# Fitting a minibinder to a flavin reductase family protein

An arginine on a target loop is the landmark of this site, with acidic, aromatic and small nonpolar side chains of the starting binder gathered around it. The target is a flavin reductase family protein from a Chloroflexota bacterium, and its partner is an 82-residue minibinder.

Target sequence: MFVNSLAAYDLGGRLIDPQLYLDVMANFPSGVVVVTAYGPDGLPRGLTVSAFCAVSLDPPLALACIAKNSNTLPAVQHTNGFTANILATGREQLARRMATKLSDKFDGIAWARTKSGLGGPVMEEDAAAYAVCTLQQTIEAGDHWILIGDVIDGGHLPGVTPMVYSRREYRPL

Starting binder: SDNTIYVFDSDGNLYAFDAETGELTLLEKDYLDMGGPDAAAYISPNYLFLTNAQIEELEEAETPEEALEFVEEIMERYRRNR

Here is the predicted structure of the unmutated complex.
Amino acid sequence: MFVNSLAAYDLGGRLIDPQLYLDVMANFPSGVVVVTAYGPDGLPRGLTVSAFCAVSLDPPLALACIAKNSNTLPAVQHTNGFTANILATGREQLARRMATKLSDKFDGIAWARTKSGLGGPVMEEDAAAYAVCTLQQTIEAGDHWILIGDVIDGGHLPGVTPMVYSRREYRPL
Amino acid sequence: SDNTIYVFDSDGNLYAFDAETGELTLLEKDYLDMGGPDAAAYISPNYLFLTNAQIEELEEAETPEEALEFVEEIMERYRRNR
């Protein structure tokens, strides 16, 4: 039997109760991504993203959803690009830190420029895989933007296990 | 403190809810960087994520017990879904 609280939310049934929405979405396992972009100073901006997915093979597309007030969004727009860093297992503290707007959240984090200079910083020590994107389309969707990127480059480390996010917890694969 | 429950609103502001007094105190404005609709949980599975309407409901509670009941109901949902 599904968990549902009808008595607390008699609003005519137009949209799901916000807390039920969060419960439902928490049951979808995802990877954990740090979306990065170069700031105007050439230094990293970025945030933790679970709202990431593959979109298309031909052409190769991916998307990430970022809140309209994210500090990373201006960097993505300025450079017309981002990198999706798919985190390796054991990076829970990094993922928590990157979900903040702390100005020093990249202090002590290893990163490299992409070979092309496009996309955003590659988190060499913490990513199991990465996808370098140029921004193809930006779609407004409620309180987030959907950023669709052309995937122009990427890499992965065979034998490195990615981190999973499920039911509000970070888990090894 | 042990009686503190941390809450984010949908704008990414961080609050402390005091379970003894029912008080909600703004700790940090614009703290959460959100890459999905359940971003509070990136920080901790125990942090609540409330809409601005739900924050208003909590602030408008008539008694500390009413405020706590509201928060506890949400925390119980989180526990069931782990």

Every structure and every effect on binding here is a computational prediction, not a measurement. Each mutant is made from and compared with the parent, the best design so far, and its replacements carry forward only if it becomes the new parent. Replacements are always in the binder, and the residues they touch belong to the target.

1. Met34Gly removes a loop side chain resting against target Ala67. Predicted affinity turns out lower. The backbone hydrogen bond to Ala67 survives, but the packing goes, as does binder Gly35's bond to target Ala51. Glycine probably leaves the loop less well seated.

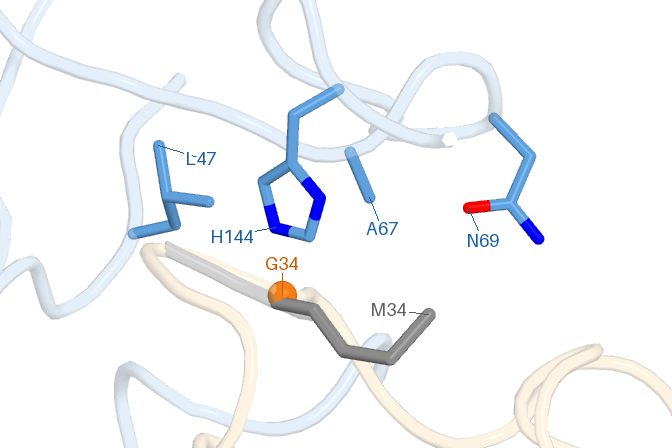
Met34Gly, with the old side chain gray, the new residue orange, and target Leu47, Ala67, Asn69 and His144 blue. Only one of the repeated predictions is pictured each time, with dashes for its possible hydrogen bonds; a bond that most other predictions lack is treated as absent in the text.

2. Gly35Val adds a branched side chain where the loop's backbone bonds to target Ser50 and Ala51. The computed consequence is a large loss in binding. Valine's backbone bonds to target His144 instead, and binder Met34 leaves target Ala67, suggesting that the bulk displaces the loop.

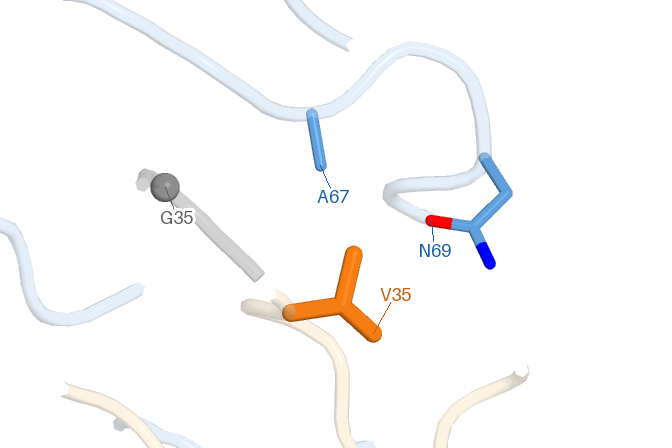
Gly35Val near target Ala67 and Asn69, with the parent laid onto the new pose.

3. Ala41Val and Tyr42Leu alter the first helix, where alanine touches target Arg168 and tyrosine lies against Thr48, Ala99 and Tyr165 while hydrogen-bonding to Ser50. Modelled association is disfavored relative to the parent. Valine adds contact with Tyr165, but leucine gives up Thr48, Ser50 and Ala99. Leucine may fit this pocket poorly, though neither replacement is tested alone.

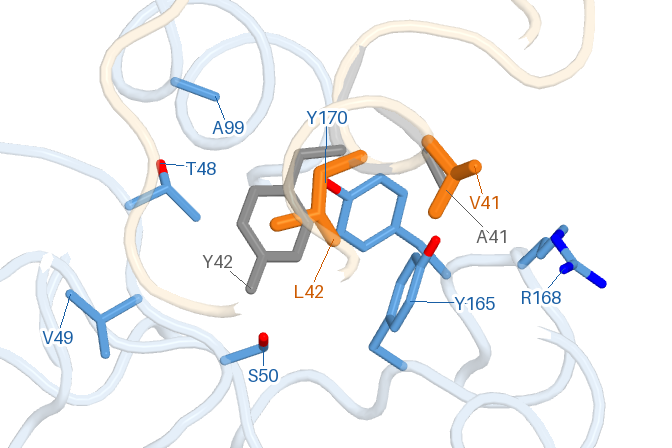
Tyr42Leu and Ala41Val among target Thr48, Ser50, Ala99, Tyr165, Arg168 and Tyr170.

4. Asp38Asn and Arg77Met neutralize a loop aspartate paired with target Arg168 and a third-helix arginine paired with Asp17 and Asp23. This mutant is predicted to bind less strongly. Both new side chains merely graze the target, so they probably surrender salt bridges for little in return.

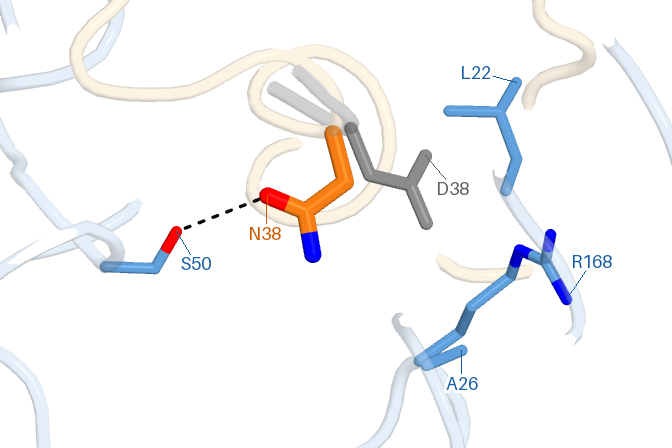
Asp38Asn with target Leu22, Ala26, Ser50 and Arg168.

5. Ile74Leu changes a third-helix contact with target Gln19, and Arg82Ile replaces the terminal arginine paired with Glu169. By the model's reckoning, this is a weaker binder than the parent. Neither new residue keeps a steady contact, and binder Arg77 loses target Asp23, suggesting that this end loosens.

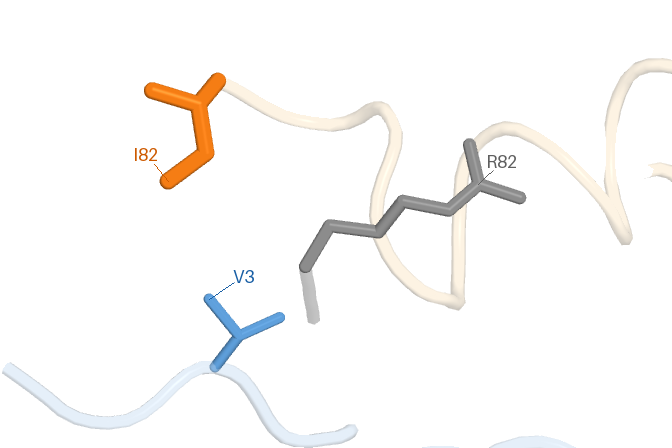
Arg82Ile and target Val3, with the parent laid onto the new pose.

6. Asp33Val replaces a loop aspartate that hydrogen-bonds to target Ser70 and pairs with Lys105, while Ala41Thr changes the alanine beside Arg168. For predicted binding, the pair is very harmful. No reliable pose emerges, so new contacts cannot be read. Losing aspartate's polar interactions is a plausible cause, but threonine may contribute.

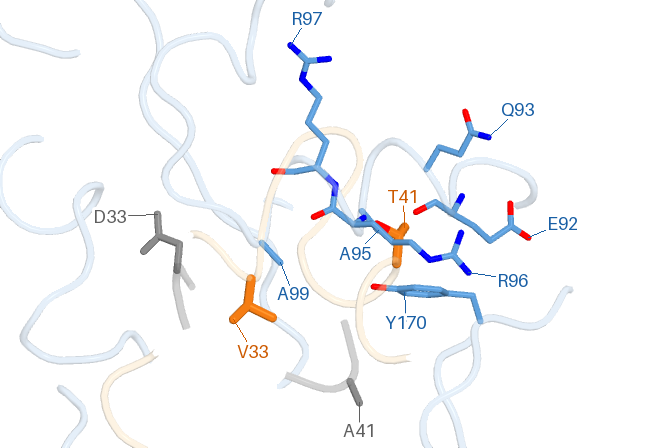
Asp33Val and Ala41Thr laid onto the parent's pose, with target residues including Arg96, Ala99 and Tyr170.

7. Ala41Phe and Ile43Leu change first-helix residues that touch target Arg168 and Ala99, respectively. Predicted affinity turns out higher, and this mutant becomes the parent. Phenylalanine adds packing against Leu22 and leucine against Arg96, while binder Asp38 trades target Leu22 and Arg168 for Ser50. Broader nonpolar contact probably helps, though the credit cannot be divided.

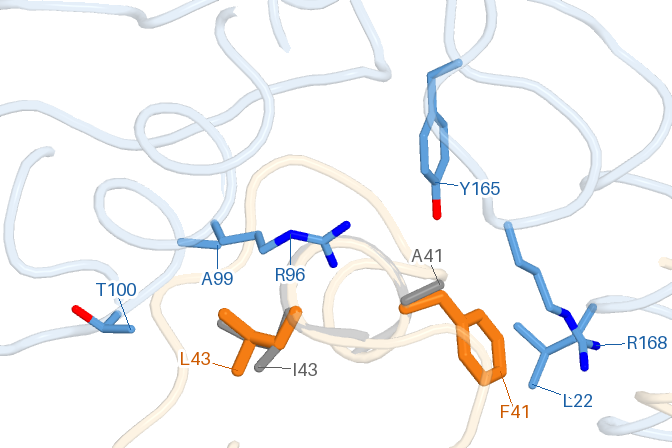
Ile43Leu and Ala41Phe with target Leu22, Arg96, Ala99 and Arg168.

8. Leu50Asp puts a charge on a strand residue that only brushes target Gln19. The computed result is a large loss in binding. Aspartate finds no steady partner, and binder Gly35, Pro45 and Ile74 lose contacts. Leucine may support the binder's own fold, which would explain such scattered effects.

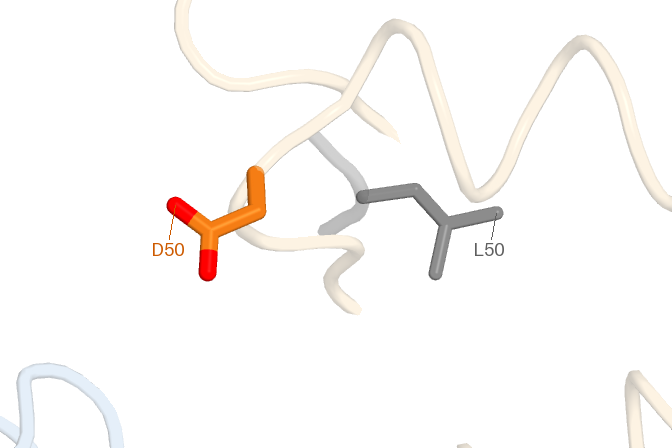
Leu50Asp, with the parent laid onto the new pose and no target residue close enough to draw.

9. Asp38Leu and Tyr42Ile replace side chains that both hydrogen-bond to target Ser50, the tyrosine also lying against Thr48, Ala99 and Tyr165. Modelled association is favored, making this the new parent. Leucine meets Leu22 and Met25, while isoleucine keeps Thr48, Ala99 and Tyr165, and new backbone bonds reach target Cys65 and Tyr165. Together, the nonpolar side chains seem to suit these largely hydrophobic surfaces and let the backbone settle.

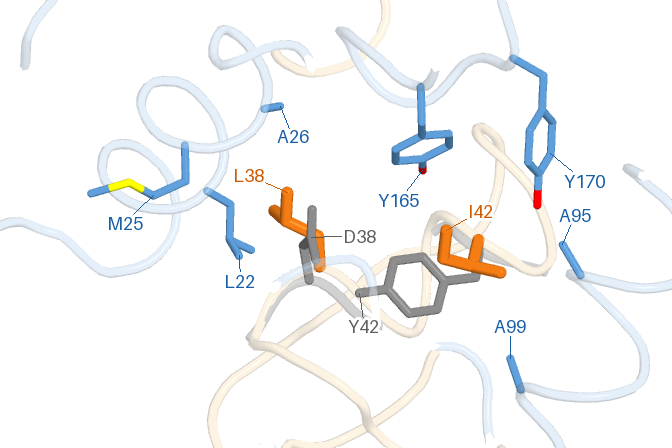
Tyr42Ile and Asp38Leu with target Leu22, Met25, Ala99, Tyr165 and Tyr170.

10. Gly35Asp places an acid at the glycine that bonds to target Ser50 and Ala51. This mutant is expected to bind far less strongly. Aspartate lies against His144, near the like-charged Asp143, and binder Met34 again leaves target Ala67. Repulsion probably compounds the crowding inferred for valine.

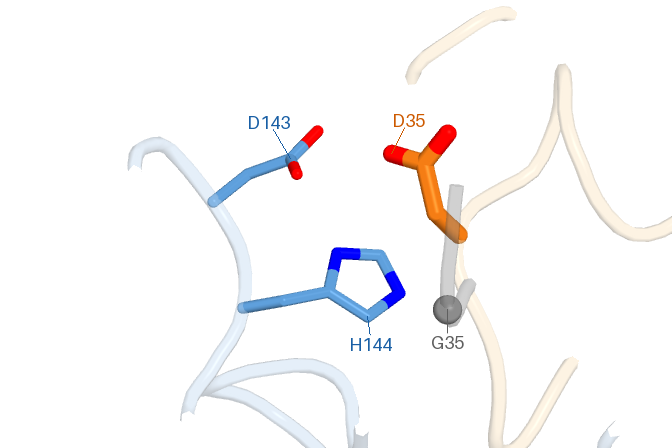
Gly35Asp near target Asp143 and His144, with the parent laid onto the new pose.

11. Ile42Trp enlarges the residue against target Thr48, Ala99 and Tyr165, and Pro45Tyr replaces a loop proline resting on Arg168. The model rates this a weaker binder. Tryptophan reaches further, to Val32 and Val49, but its backbone bond to Tyr165 is lost, as is binder Gly36's to target Cys65. Tyrosine hardly meets Arg168. Either tryptophan's bulk or proline's removal could outweigh the added packing.

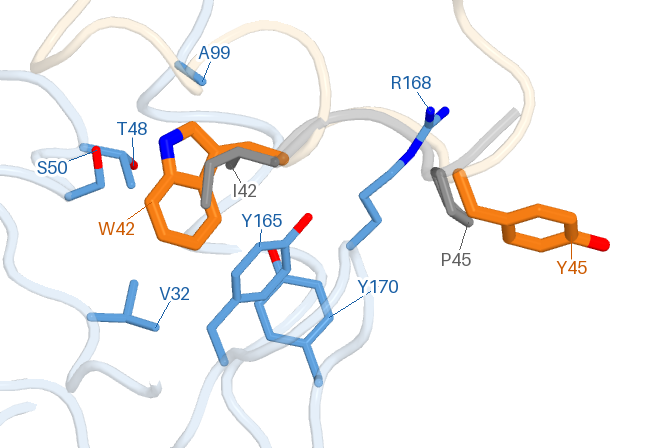
Ile42Trp and Pro45Tyr with target Val32, Thr48, Ala99, Tyr165 and Arg168.

12. Glu59Gln neutralizes a second-helix residue with no lasting target contact. For predicted binding it is essentially inconsequential, and the parent stays. Glutamine finds no partner either, so this charge probably matters little to the interface.

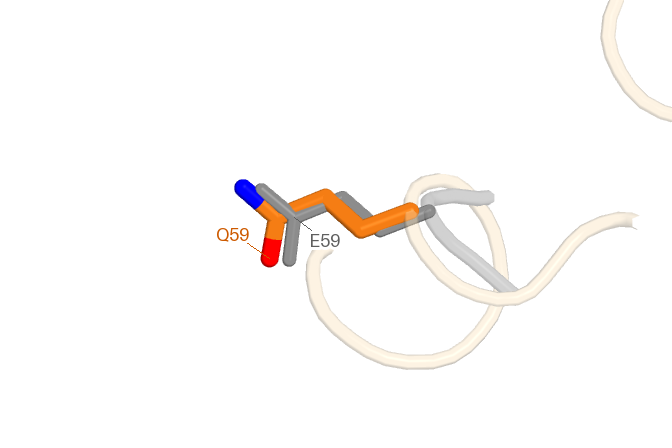
Glu59Gln, with no target residue close enough to draw.

13. Asp33Gln lengthens and neutralizes the residue that bonds to target Ser70 and pairs with Lys105. Predicted affinity turns out much lower. Glutamine keeps Ser70 and adds hydrogen bonds to Asn71, Thr72 and Thr100, but loses the salt bridge. A short, charged side chain appears to matter more than extra hydrogen bonds, consistent with the Asp33Val mutant.

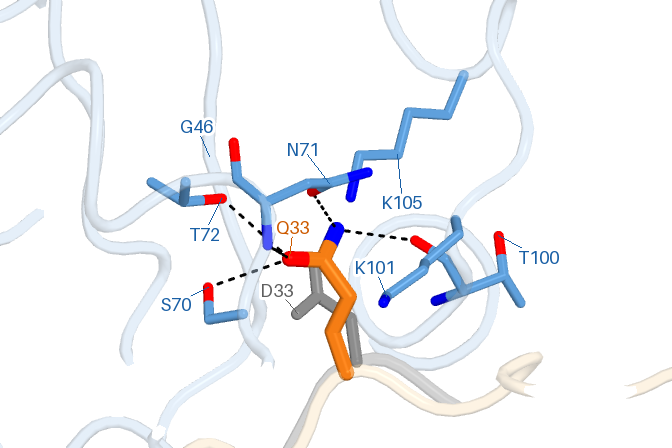
Asp33Gln among target Ser70, Asn71, Thr72, Thr100, Lys101 and Lys105.

14. Gly36Leu changes a loop glycine whose backbone bonds to target Cys65 and His144, and Arg77Asn shortens the arginine paired with Asp23. The computed consequence is a large loss in binding. Leucine only skims the target, binder Met34 and Gly35 lose backbone bonds, and asparagine holds Asp23 by just a hydrogen bond. Loop displacement seems likely, though the lost charge may also count.

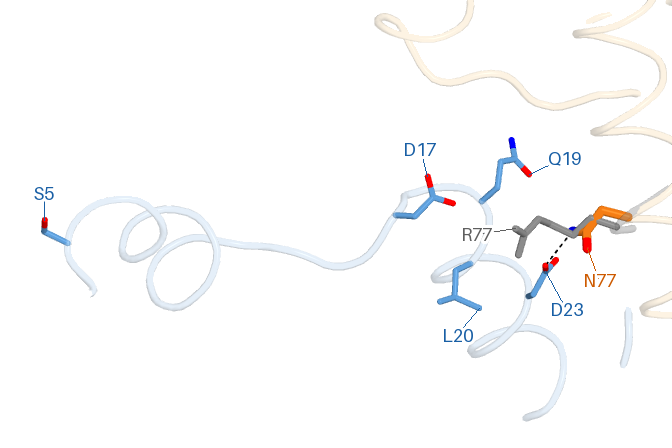
Arg77Asn with target Asp17, Gln19, Leu20 and Asp23.

15. Asp11Lys and Asp30Met remove loop acids, the first bonded through its backbone to target Asn69, the second paired with Lys101. Modelled association is disfavored relative to the parent. Lysine keeps the backbone bond, while methionine leaves Lys101 for Asn69. The missing salt bridge is a likely cause, though it is not tested separately.

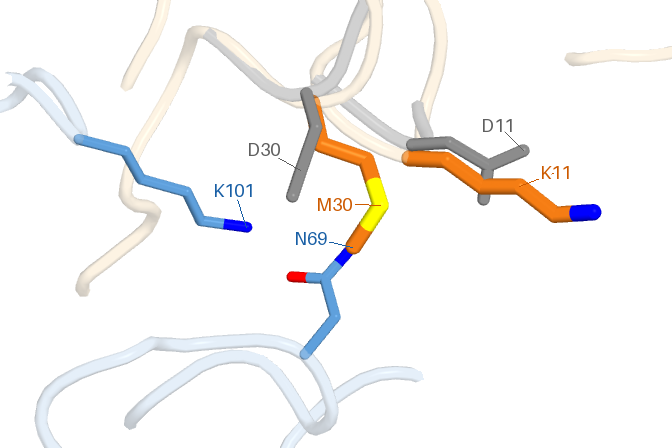
Asp30Met and Asp11Lys with target Asn69 and Lys101.

16. Gly35Ala adds a methyl group at the glycine bonded to target Ser50 and Ala51, and Arg77Lys changes the partner of Asp23. This mutant is predicted to bind far less strongly. There is no trustworthy pose to explain why. Earlier Gly35 replacements suggest that even alanine may be too large, but lysine cannot be cleared.

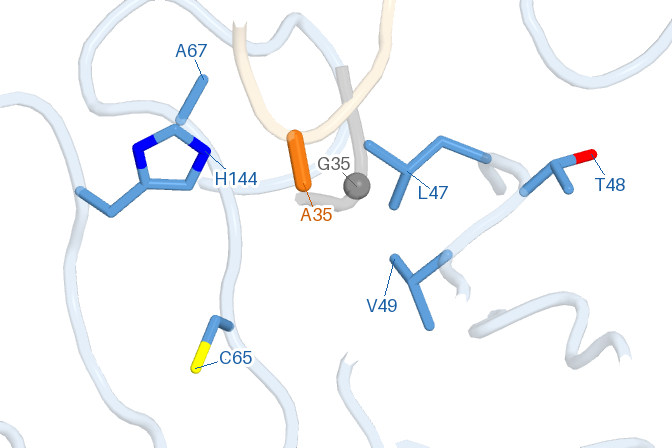
Gly35Ala with target Leu47, Thr48, Val49, Cys65, Ala67 and His144.

17. Tyr78Gln replaces a third-helix tyrosine that hydrogen-bonds to target Gln19 and lies against it and Arg168. By the model's reckoning this is a stronger binder, and it becomes the parent. Glutamine keeps only Arg168 and nothing new forms, so the contacts do not explain the gain.

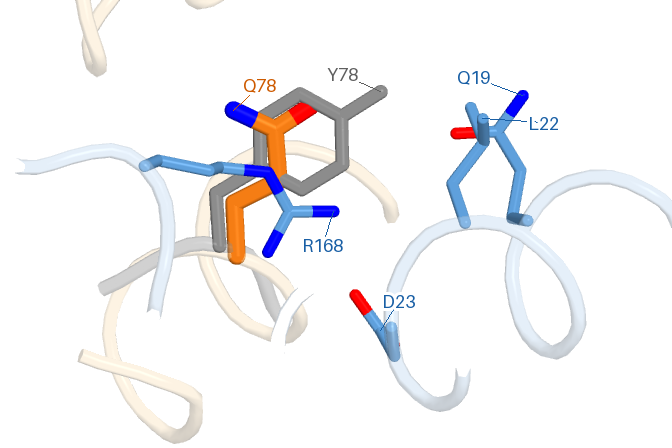
Tyr78Gln with target Gln19, Leu22, Asp23 and Arg168.

18. Met34Leu and Leu43Asp change the residues resting against target Ala67 and Arg96, respectively. For predicted binding, the pair is very harmful. Leucine keeps its backbone bond to Ala67 but not the packing. Aspartate pairs with Arg96 and touches Tyr170, while binder Phe41 leaves target Leu22. Lost nonpolar contact may outweigh the new salt bridge, with either replacement possibly responsible.

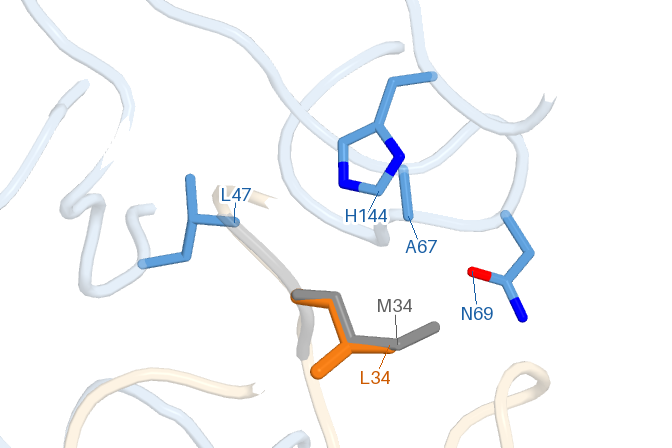
Met34Leu with target Leu47, Ala67, Asn69 and His144.

The best design overall is mutant 17, which carries Asp38Leu, Ala41Phe, Tyr42Ile, Ile43Leu and Tyr78Gln. It is predicted to bind far better than the starting design, and its interface is modelled with confidence.

Final binder: SDNTIYVFDSDGNLYAFDAETGELTLLEKDYLDMGGPLAAFILSPNYLFLTNAQIEELEEAETPEEALEFVEEIMERQRRNR

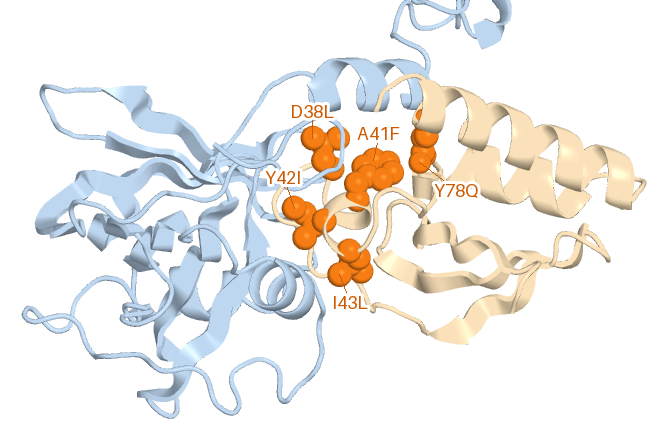
The final complex, with the target pale blue, the binder pale orange and the side chains that differ from the start as orange spheres.

The predictions favor a binder whose loop lies closely along the target's backbone. They call for aspartate at binder position 33, facing target Ser70 and Lys105, methionine at 34 against target Ala67, and glycine at 35 and probably 36. Beyond these, they favor nonpolar side chains, though the evidence comes in pairs: leucine at 38 and phenylalanine at 41 around target Leu22, isoleucine at 42 against target Thr48, Ala99 and Tyr165, and leucine at 43 beside target Arg96.

Around this core, the predictions prefer glutamine to tyrosine at binder position 78 and leucine to aspartate at 50. More tentatively, they support keeping binder Pro45 against target Arg168, along with the salt bridges from binder Asp30, Arg77 and Arg82. They argue against adding bulk at the loop glycines, removing a paired charge without gaining packing in return, and assuming that more contacts mean a better fit.